User: A tyrosine is the only aromatic residue in a largely helical, glutamate-rich site on MgsR, a regulatory protein of Bacillus subtilis. What does that site want from an antibody Fv?

The target sequence is: MEQQLTFYSYPSCTSCRKTKHWLKAHQIEFNERHLFRETPTREELKYILSLTTEGIDEILATRSQTFKNLNLNIEEMTVNEVLELLIEKPKLLRRPILVDNKKLVIGYNPGELLKLSKKKTVHQSA

The starting design is: VH: QVQLVQSGAEVKKPGASVKVSCKAFGYTDTDYFVHWVRQAPGQGLEWVGWIFPLYGRTNYAQKFQGRVTMTRDTSISTAYMELSRLRSDDTAVYYCARSHLVLRYFDIWGQGTMVTVSS VL: DIQMTQSPSSVSASVGDRVTIACRASESISNKLNWYQQRPGKAPQLLIYAASNLESGVPSRFSGSGSGTDFTLTINSLQPEDFATYYCQQSRSRNITFGGGTKLEIK

The two are predicted to dock like this:
């Protein structure tokens, strides 16, 4: 069973708009989630983090003013504390976040996005 | 008292399989990866692979592809590593270690399980 | 896979000495480098994570530095319990690798 792509975004995000345009241009269906009104759940965040290679650094918006204002010591926090922080303050998340069963793409990244489209051609015979 | 407790030492013949267990205490095991790392006598540390118990997803070092299987039973907070077609150079202490879901370091290690493969 | 090279492979030193152990990655791993101590017959224990952060309970005589490809572990004023083997480990890639280890022996 193919899992539909989940696209976490918000309207004023330039990278999110570019990514949405790319997905539509390539006829990739997706389930759009507003990052701040439909924030990833604790279970969804664990899933996203489990797909990362390096962990939190791949999904954390360290250049944002929200992150800088918090003056966080992420390295001293428990897993639970980090998850609850991200749910409480979703502006700490990089955007957009795209996830399906096995793939994670963060930000506007056409090379990685192309890999999502290729799964539809795997079982075609010559 | 966060800890990982492993099953006891094993002696096996070449060609057999071994299954080592790693039980988690004092923390939410579905928030962490479990890694397996082995150490042959007098040698360094060698990564075998990981499992993420919540989803059962695994990643194995290329050297062990096709011979290792990592599983879990979340109802008893236990991860397993099974190594098949054993040979004498698989003789080692096998450690489990948890890795932080957020920061990928091994902060808690099991006590180790000696696996001896001899004729 | 990212190759991790430790040097030296062994060091002889006396209590009170300052010792520096090097670890080099075959490609940049930013700060994704951890250090472990292994006493004889014991499991490894985390000392330092993310290149420079001390794990809880680790004495302040241990410090880590570096980023990119070159990292060091420094032990100031060695104590008897510090004679052990030390390993670096990268967590930048999905496939974990360790350095070959550095055995710190009493002179």
């Amino acid at each position: 069973m193919e899992q539909q792509l989940t696209f976490y975004s918000y309207p004023s995000c330039t990278s999110c708009r570019k990514t949405k345009h790319w997905l539509k241009a390539h006829q990739i269906e997706f389930n759009e989630r507003h990052l701040f009104r439909e924030t990833p759940t604790r279970e969804e965040l664990k899933y996203i983090l489990s797909l990362t290679t390096e962990g939190i650094d791949e999904i954390l918006a360290t250049r944002s003013q929200t992150f800088k204002n918090l003056n966080l010591n992420i390295e001293e926090m428990t897993v639970n504390e980090v998850l609850e922080l991200l749910i409480e303050k979703p502006k700490l998340l990089r955007r957009p976040i795209l996830v399906d069963n096995k793939k994670l793409v963060i930000g506007y990244n056409p090379g990685e996005l192309l890999k999502l489209s290729k799964k539809k051609t795997v079982h075609q015979s010559a | 008292q966060v800890q990982l407790v492993q099953s006891g030492a094993e002696v096996k013949k070449p060609g057999a399989s071994v299954k080592v267990s790693c039980k988690a205490f004092g923390y939410t095991d579905t928030d962490y990866f479990v890694h397996w790392v082995r150490q042959a006598p007098g040698q360094g540390l060698e990564w075998v692979g990981w499992i993420f118990p919540l989803y059962g997803r695994t990643n194995y070092a290329q050297k062990f592809q096709g011979r290792v299987t990592m599983t879990r039973d979340t109802s008893i907070s236990t991860a397993y590593m099974e190594l098949s077609r054993l040979r004498s150079d698989d003789t080692a202490v096998y450690y489990c270690a948890r890795s932080h879901l957020v920061l990928r370091y091994f902060d808690i290690w099991g006590q180790g399980t000696m696996v001896t493969v001899s004729s | 896979d990212i190759q991790m090279t430790q040097s030296p492979s062994s060091v002889s030193a006396s209590v009170g000495d300052r010792v520096t152990i090097a670890c080099r990655a075959s490609e940049s791993i930013s700060n994704k480098l951890n250090w472990y101590q292994q006493r004889p017959g014991k499991a490894p224990q985390l000392l330092i994570y993310a290149a420079s952060n001390l794990e809880s309970g680790v004495p302040s005589r241990f410090s880590g530095s570096g980023s990119g490809t070159d990292f060091t572990l420094t032990i100031n004023s060695l104590q008897p319990e510090d004679f052990a083997t030390y390993y670096c480990q990268q967590s930048r890639s999905r496939n974990i690798t360790f350095g070959g280890g550095t055995k710190l022996e009493i002179k």

Expert: Every structure and outcome here is a computed prediction, with no experimental test behind it. HC and LC mark the binder's heavy and light chains, and residues without either label belong to the target. Numbering runs sequentially along each chain and follows no antibody scheme.

At the start, the HC loops cover the helical surface around Lys46, Tyr47, Ser50 and Val79. The LC faces Thr53 and the acidic Glu54, Asp57 and Glu75. Each design is built on the running best and compared with it.

User: What does HC Y55F do?

Expert: HC Tyr55, in CDR-H2, rests against Tyr47 and hydrogen-bonds to the backbone of Glu43. Predicted binding is probably reduced, so the start remains the running best. Phenylalanine touches Lys46 and Tyr47 but has no hydroxyl for that bond, which may matter in this setting.

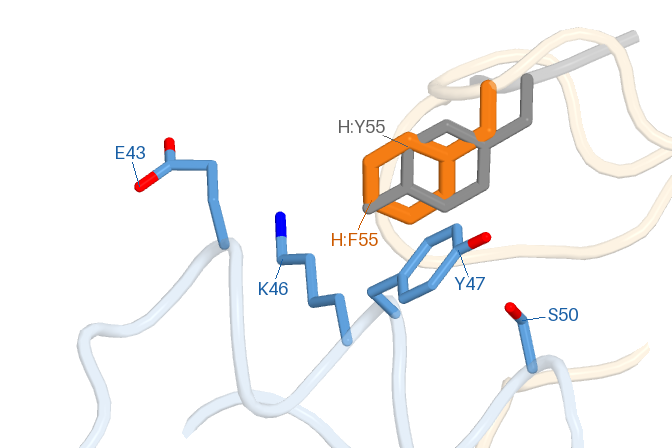
HC Y55F is shown with the old side chain in gray, the new one in orange, and target Glu43, Lys46, Tyr47 and Ser50 in blue. In every panel, a dashed line is a polar contact in that particular model; the discussion ignores those that don't recur across predictions.

User: How about HC T58I with LC N53K and LC E55Q?

Expert: Of these, only LC Asn53 in CDR-L2 steadily touches the target, at Glu75. The design leaves predicted binding essentially unchanged and is not kept. The lysine adds a salt bridge to Glu75, but HC Leu101 loses contact with Lys46 and Ser50, so gains and losses may cancel.

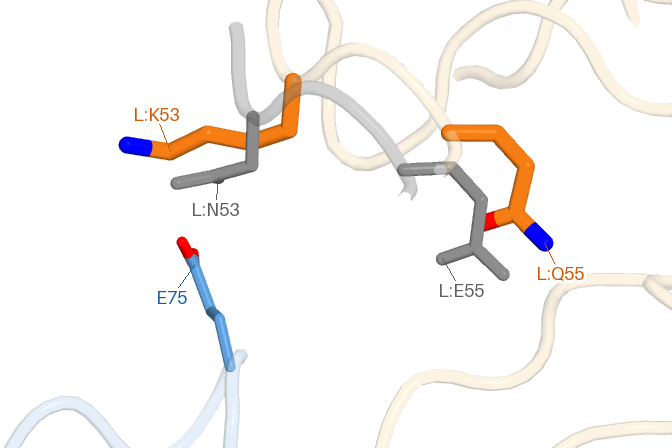
LC N53K and LC E55Q appear with target Glu75.

User: And HC V102F together with HC L103I?

Expert: In CDR-H3, HC Val102 sits against Ile56, Val79 and Val82 and shares a backbone hydrogen bond with Ile56, while HC Leu103 touches Glu75. The pair probably reduces predicted binding and is dropped. Both new side chains reach Ile74, and the phenylalanine adds Gly55, but HC His100 and HC Leu101 leave Val79. The extra bulk may displace the neighboring part of the loop.

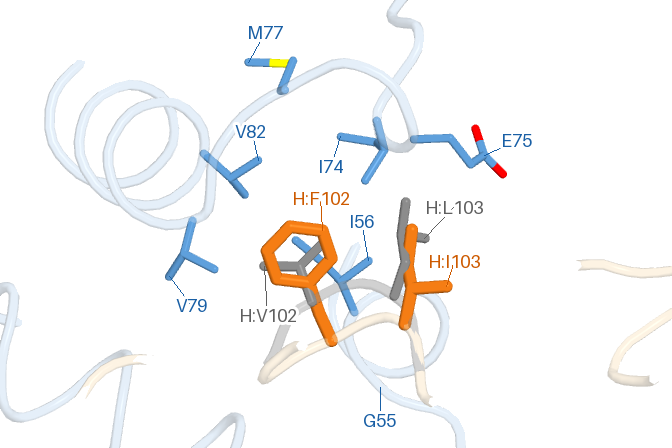
HC V102F and HC L103I are drawn with target Ile56, Ile74, Glu75, Val79 and Val82.

User: What happens with HC F33Y?

Expert: HC Phe33, in CDR-H1, lies against Ser50. Predicted binding is greatly reduced, and phenylalanine stays. The complex has no reliable predicted arrangement, so new contacts cannot be read. One possibility is that the added hydroxyl has no room here.

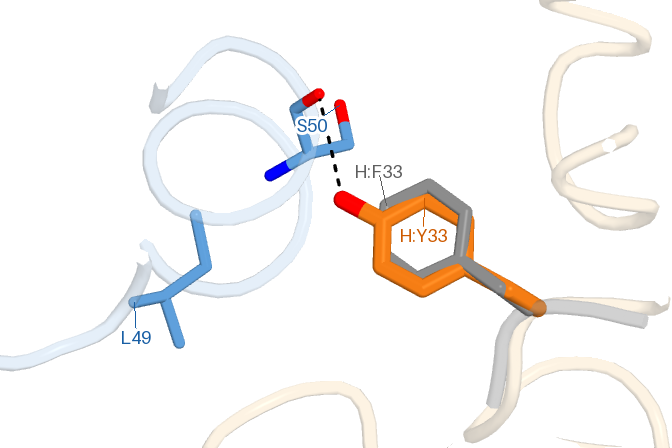
HC F33Y is shown with target Leu49 and Ser50.

User: What about HC H100W plus HC R104F?

Expert: Both lie in CDR-H3. HC His100 touches Val79, while HC Arg104 leans on Glu54 and hydrogen-bonds to Leu49, Thr52 and Thr53, mostly through their backbones. Predicted binding is reduced, so neither replacement is kept. The tryptophan meets Thr78 instead of Val79, and the phenylalanine lies along Thr53, Glu54 and Gly55 without the hydrogen bonds. Either change could be responsible.

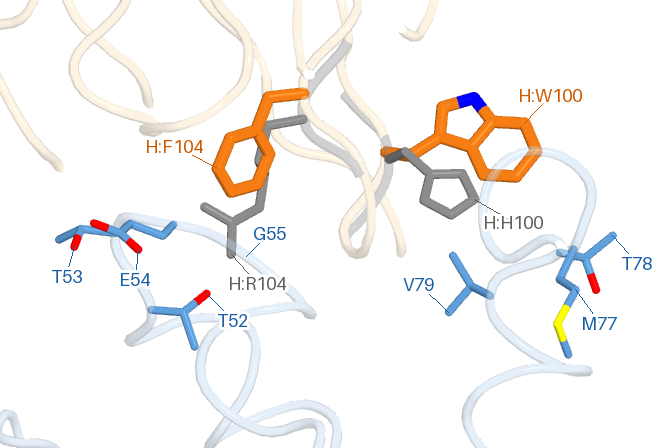
HC H100W and HC R104F appear with target Thr52 to Gly55, Thr78 and Val79.

User: How does LC R94L fare?

Expert: LC Arg94, in CDR-L3, hydrogen-bonds to Thr53. This replacement probably reduces predicted binding and is set aside. Leucine still touches Thr53 but makes no hydrogen bond, which suggests that a polar link to this target loop is useful.

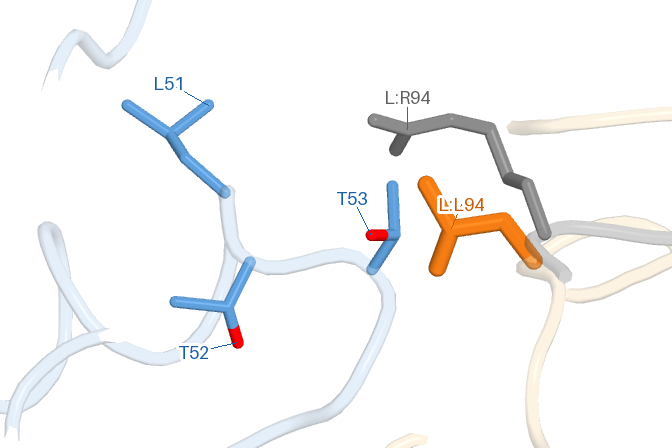
LC R94L is drawn with target Leu51, Thr52 and Thr53.

User: What comes of HC Y105N with LC K32H?

Expert: HC Tyr105 in CDR-H3 has no lasting target contact, whereas LC Lys32 in CDR-L1 touches Glu54 and forms a salt bridge with Asp57. A large reduction in predicted binding rules the design out, and its placement on the target is uncertain. Histidine, being mostly neutral, may give up the charge pairing, or the tyrosine may be needed to support its loop.

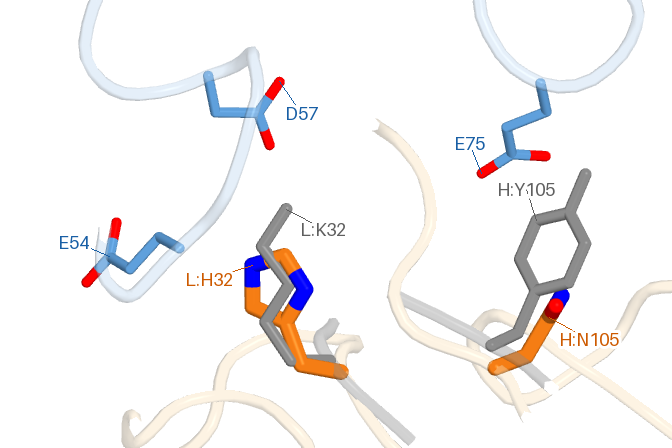
LC K32H and HC Y105N are shown with target Glu54, Asp57 and Glu75.

User: And HC D31Y with HC Y55M?

Expert: HC Asp31, in CDR-H1, forms salt bridges with Arg42 and Lys46 and touches Val79. HC Tyr55 meets Tyr47 and the Glu43 backbone. Predicted binding is sharply reduced, leaving the start as the running best. No dependable pose emerges, so crowding at HC position 31 and loss of the ring at HC position 55 are only candidate causes.

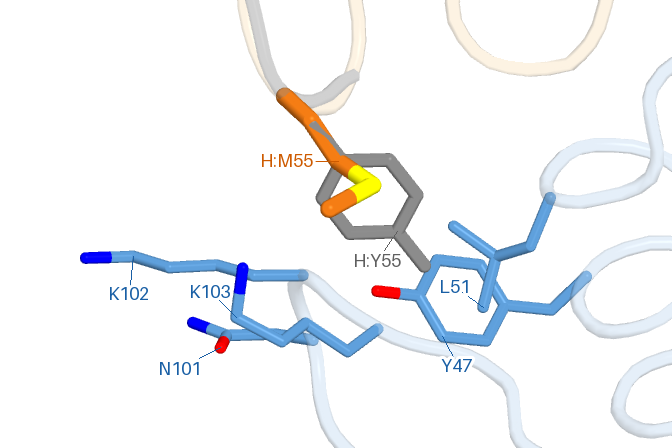
HC Y55M appears with target Tyr47, Leu51 and Asn101 to Lys103, with the earlier binder overlaid on the new pose.

User: What do LC N53R and LC R92K do together?

Expert: LC Asn53 touches Glu75, and LC Arg92 in CDR-L3 forms a salt bridge with Glu54. Predicted binding is improved, and this design becomes the running best. The lysine preserves the Glu54 bridge, while the new arginine pairs with both Glu75 and Glu76. That added charge pairing is a plausible cause, although the replacements are not separated. Elsewhere, HC Tyr55 loses its bond to Glu43 and gains contact with Ser50.

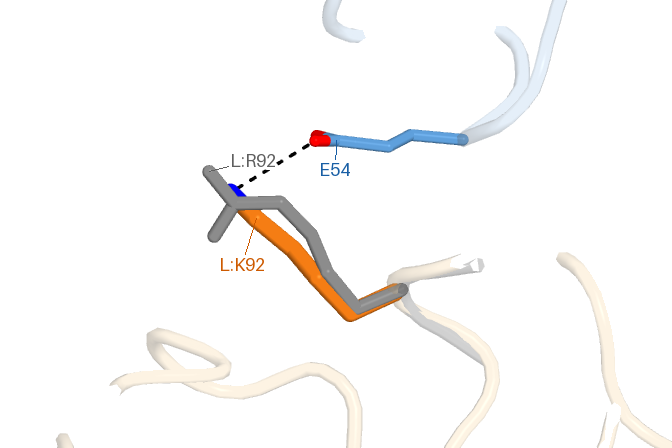
LC R92K is drawn with target Glu54.

User: What about HC T30D?

Expert: HC Thr30, in CDR-H1, only grazes Lys46. With predicted binding about unchanged, threonine stays. Aspartate does form a salt bridge with Lys46, but the cost of stripping water from the charges may offset it, as may the lost contact between HC Phe33 and Ser50.

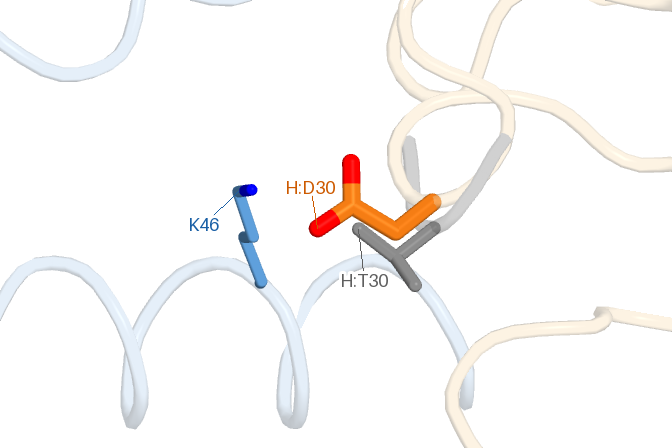
HC T30D is shown with target Lys46.

User: How does a design with HC Y55F, HC R57V and LC R94H fare?

Expert: HC Tyr55 now rests on Tyr47 and Ser50. Its CDR-H2 neighbor HC Arg57 hydrogen-bonds to Ser50 and touches Leu51, while LC Arg94 just brushes Thr53. The combination improves predicted binding, and all three replacements enter the running best.

Phenylalanine lies against Glu43, Lys46 and Tyr47, and valine against Tyr47 and Leu51. Histidine sits on Thr53, with a hydrogen bond between their backbones. No single replacement can take the credit, but the tyrosine hydroxyl may be cheaper to remove now that its Glu43 bond is already gone.

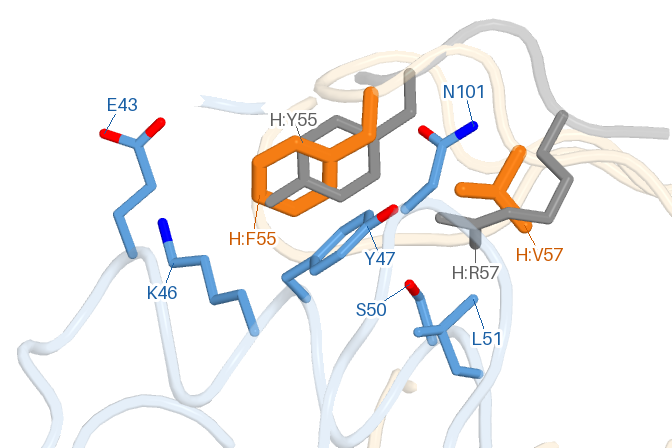
HC Y55F and HC R57V appear with target Glu43, Lys46, Tyr47, Ser50 and Leu51.

User: And LC N31Y?

Expert: In the running best, LC Asn31 of CDR-L1 hydrogen-bonds to Glu75. Predicted binding is reduced, so asparagine is retained. Tyrosine only skims Asp57 and Glu75, apparently trading a hydrogen bond for a ring with little to rest on.

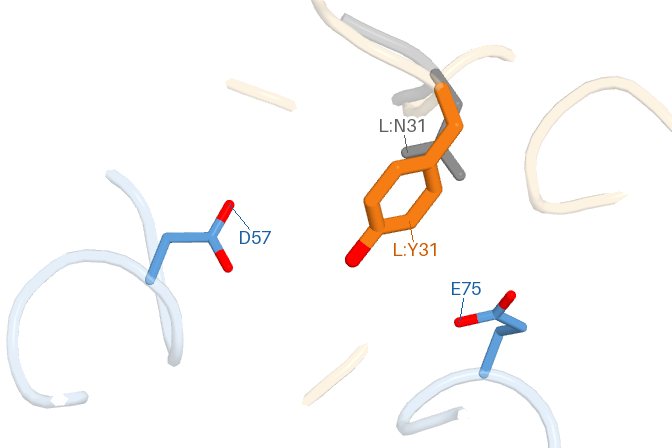
LC N31Y is drawn with target Asp57 and Glu75.

User: What does HC D31N do?

Expert: HC Asp31 pairs with Arg42 and Lys46 and touches Val79. The result is improved predicted binding and a new running best. Asparagine keeps the Val79 contact and hydrogen-bonds to Lys46 and Asn80. An amide both donates and accepts hydrogen bonds, which may suit this spot better than a charge does. The framework residue LC Tyr49 also regains contact with Glu75.

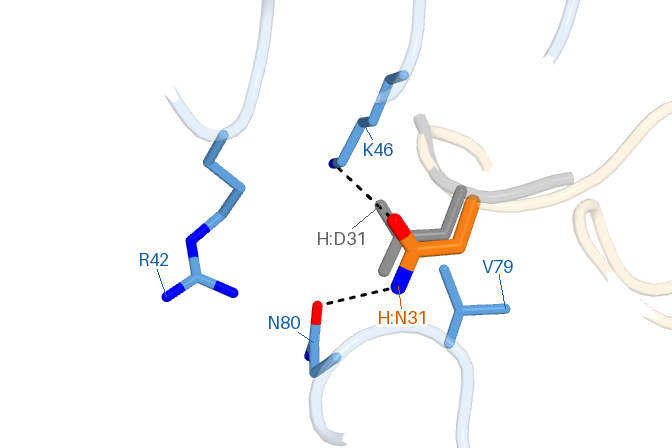
HC D31N is shown with target Arg42, Lys46, Val79 and Asn80.

User: What about HC L101E, LC Y49M and LC H94Q?

Expert: HC Leu101, in CDR-H3, nestles among Lys46, Leu49, Ser50 and Val79. LC Tyr49 and LC His94 hydrogen-bond to the backbones of Glu75 and Thr53, respectively. Predicted binding is greatly reduced, and the design is discarded. Its pose is too uncertain to interpret. Burying a carboxylate beside Leu49 and Val79 is a likely penalty, though the other replacements may contribute.

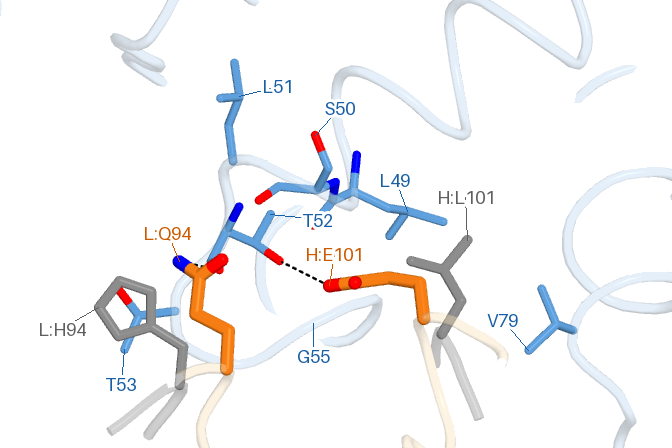
HC L101E and LC H94Q appear with target Leu49 to Thr53, Gly55 and Val79.

User: What happens with HC H100N?

Expert: HC His100 lies against Val79. A slight improvement in predicted binding carries this replacement into the running best. Asparagine holds the same contact, and HC Val102 now touches Val79 too, although LC Tyr49 lets go of Glu75. A smaller side chain may help CDR-H3 settle.

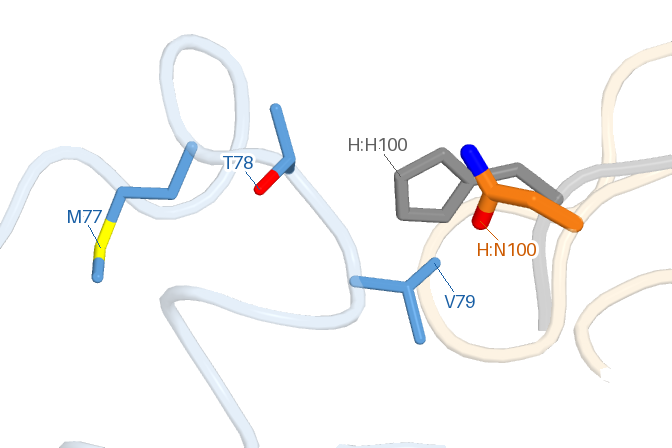
HC H100N is drawn with target Met77, Thr78 and Val79.

User: And HC F33S?

Expert: The ring of HC Phe33 covers Ser50. This replacement reduces predicted binding by a wide margin and is not kept. Serine makes no steady target contact, and HC Leu101 slips off Val79. Since tyrosine also fares badly, the position seems to need both the size and the nonpolar character of phenylalanine.

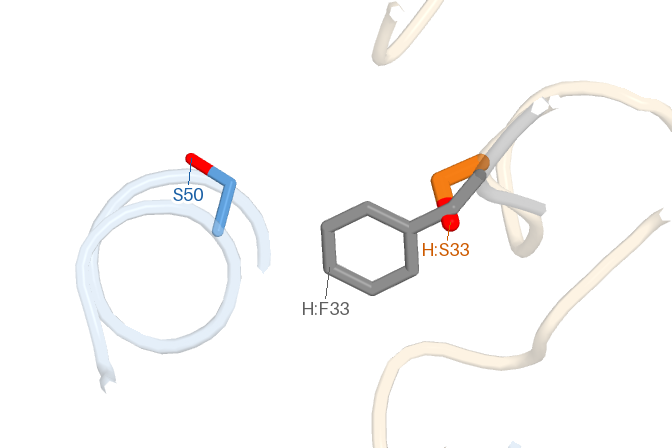
HC F33S is shown with target Ser50.

User: How about HC N31L?

Expert: HC Asn31 hydrogen-bonds to Lys46 and Asn80 while touching Val79. Predicted binding is reduced, and asparagine stays. Leucine reaches Lys46 and Val79 but cannot make those bonds, suggesting that filling the space is not enough.

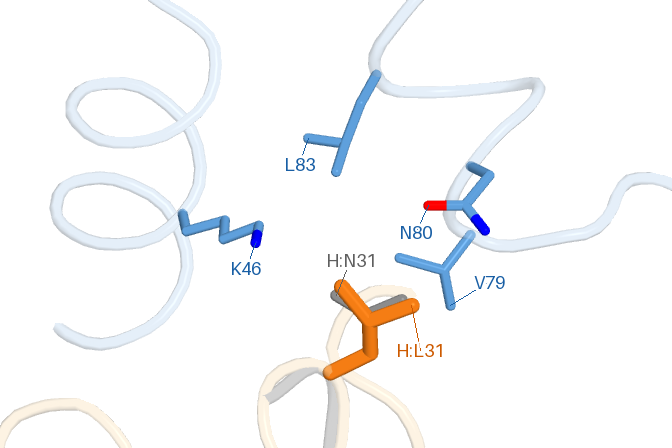
HC N31L appears with target Lys46, Val79, Asn80 and Leu83.

User: What do LC K92R and LC H94R do?

Expert: LC Lys92 touches Glu54, and LC His94 rests on Thr53 with a backbone hydrogen bond. Restoring both starting arginines leaves predicted binding roughly unchanged, so the running best stands. LC Arg92 forms a salt bridge with Glu54, and LC Arg94 holds Thr53 as histidine does. The charge near Glu54 and the backbone bond both survive, which may explain the tolerance.

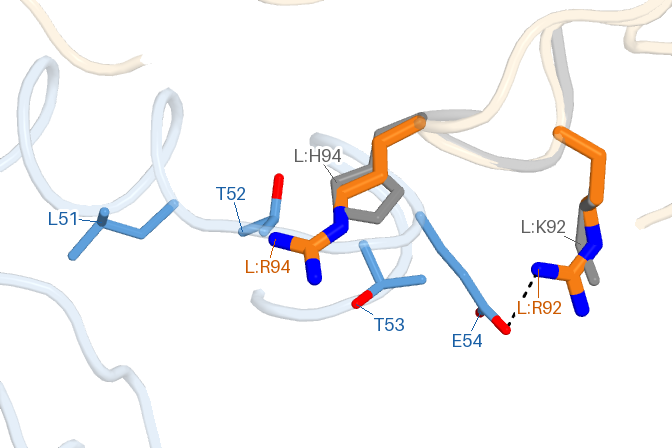
LC K92R and LC H94R are drawn with target Leu51 to Glu54.

User: What about HC V57N with HC R104W?

Expert: HC Val57 touches Leu51, and HC Arg104 hydrogen-bonds to Thr52 and the Leu49 backbone. Predicted binding is slightly improved, and both replacements are kept. Asparagine hydrogen-bonds to Ser50, while tryptophan spreads over Thr53, Glu54 and Gly55. Glycine leaves the backbone open to a flat ring, but the earlier design with phenylalanine there fares worse, so the ring alone cannot be credited.

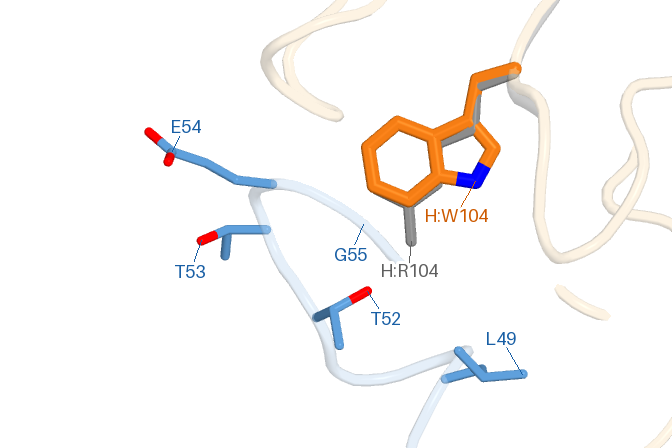
HC R104W is shown with target Leu49 and Thr52 to Gly55.

User: Which design is best overall?

Expert: That last one, whose predicted binding is greatly improved over the start and whose interface is modelled with confidence. Relative to the start, it carries HC D31N, Y55F, R57N, H100N and R104W, plus LC N53R, R92K and R94H.

Its sequence is: VH: QVQLVQSGAEVKKPGASVKVSCKAFGYTDTNYFVHWVRQAPGQGLEWVGWIFPLFGNTNYAQKFQGRVTMTRDTSISTAYMELSRLRSDDTAVYYCARSNLVLWYFDIWGQGTMVTVSS VL: DIQMTQSPSSVSASVGDRVTIACRASESISNKLNWYQQRPGKAPQLLIYAASRLESGVPSRFSGSGSGTDFTLTINSLQPEDFATYYCQQSKSHNITFGGGTKLEIK

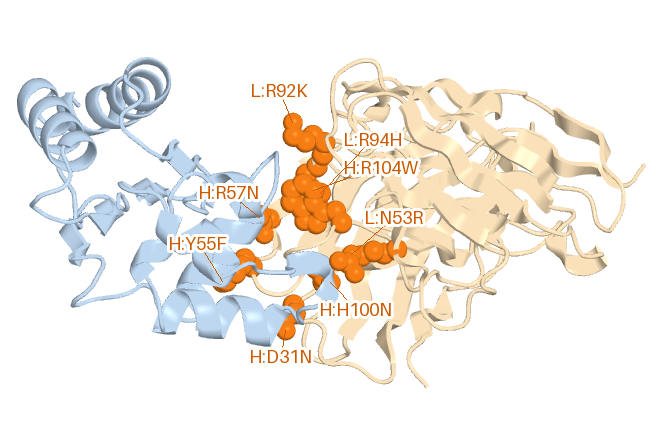
The whole final complex shows the target in pale blue and the binder in pale orange, with side chains that differ from the start as orange spheres.

User: So what does this target want from a binder?

Expert: The predictions favor a nonpolar center, with HC Phe33 and HC Phe52 on Ser50, HC Leu101 between Leu49 and Val79, HC Val102 against Ile56 and Val82, and an aromatic ring at HC position 55 beside Tyr47. Around it they favor compact amides: HC Asn31 for Lys46 and Asn80 and, more modestly, HC Asn100 by Val79. HC Asn57 and HC Trp104 are supported only as a pair.

Along the acidic edge, they favor positive side chains at LC positions 32, 53 and 92, facing Asp57, the Glu75 and Glu76 pair, and Glu54, respectively. They also favor keeping LC Asn31, with histidine or arginine at LC position 94 against Thr53.

They argue against tyrosine or serine at HC position 33, leucine at HC position 31, tyrosine at LC position 31 and probably leucine at LC position 94. Combined designs also cast doubt on a charge at HC position 101 and on larger rings at HC positions 100 and 102. An extra salt bridge does not by itself ensure improved predicted binding.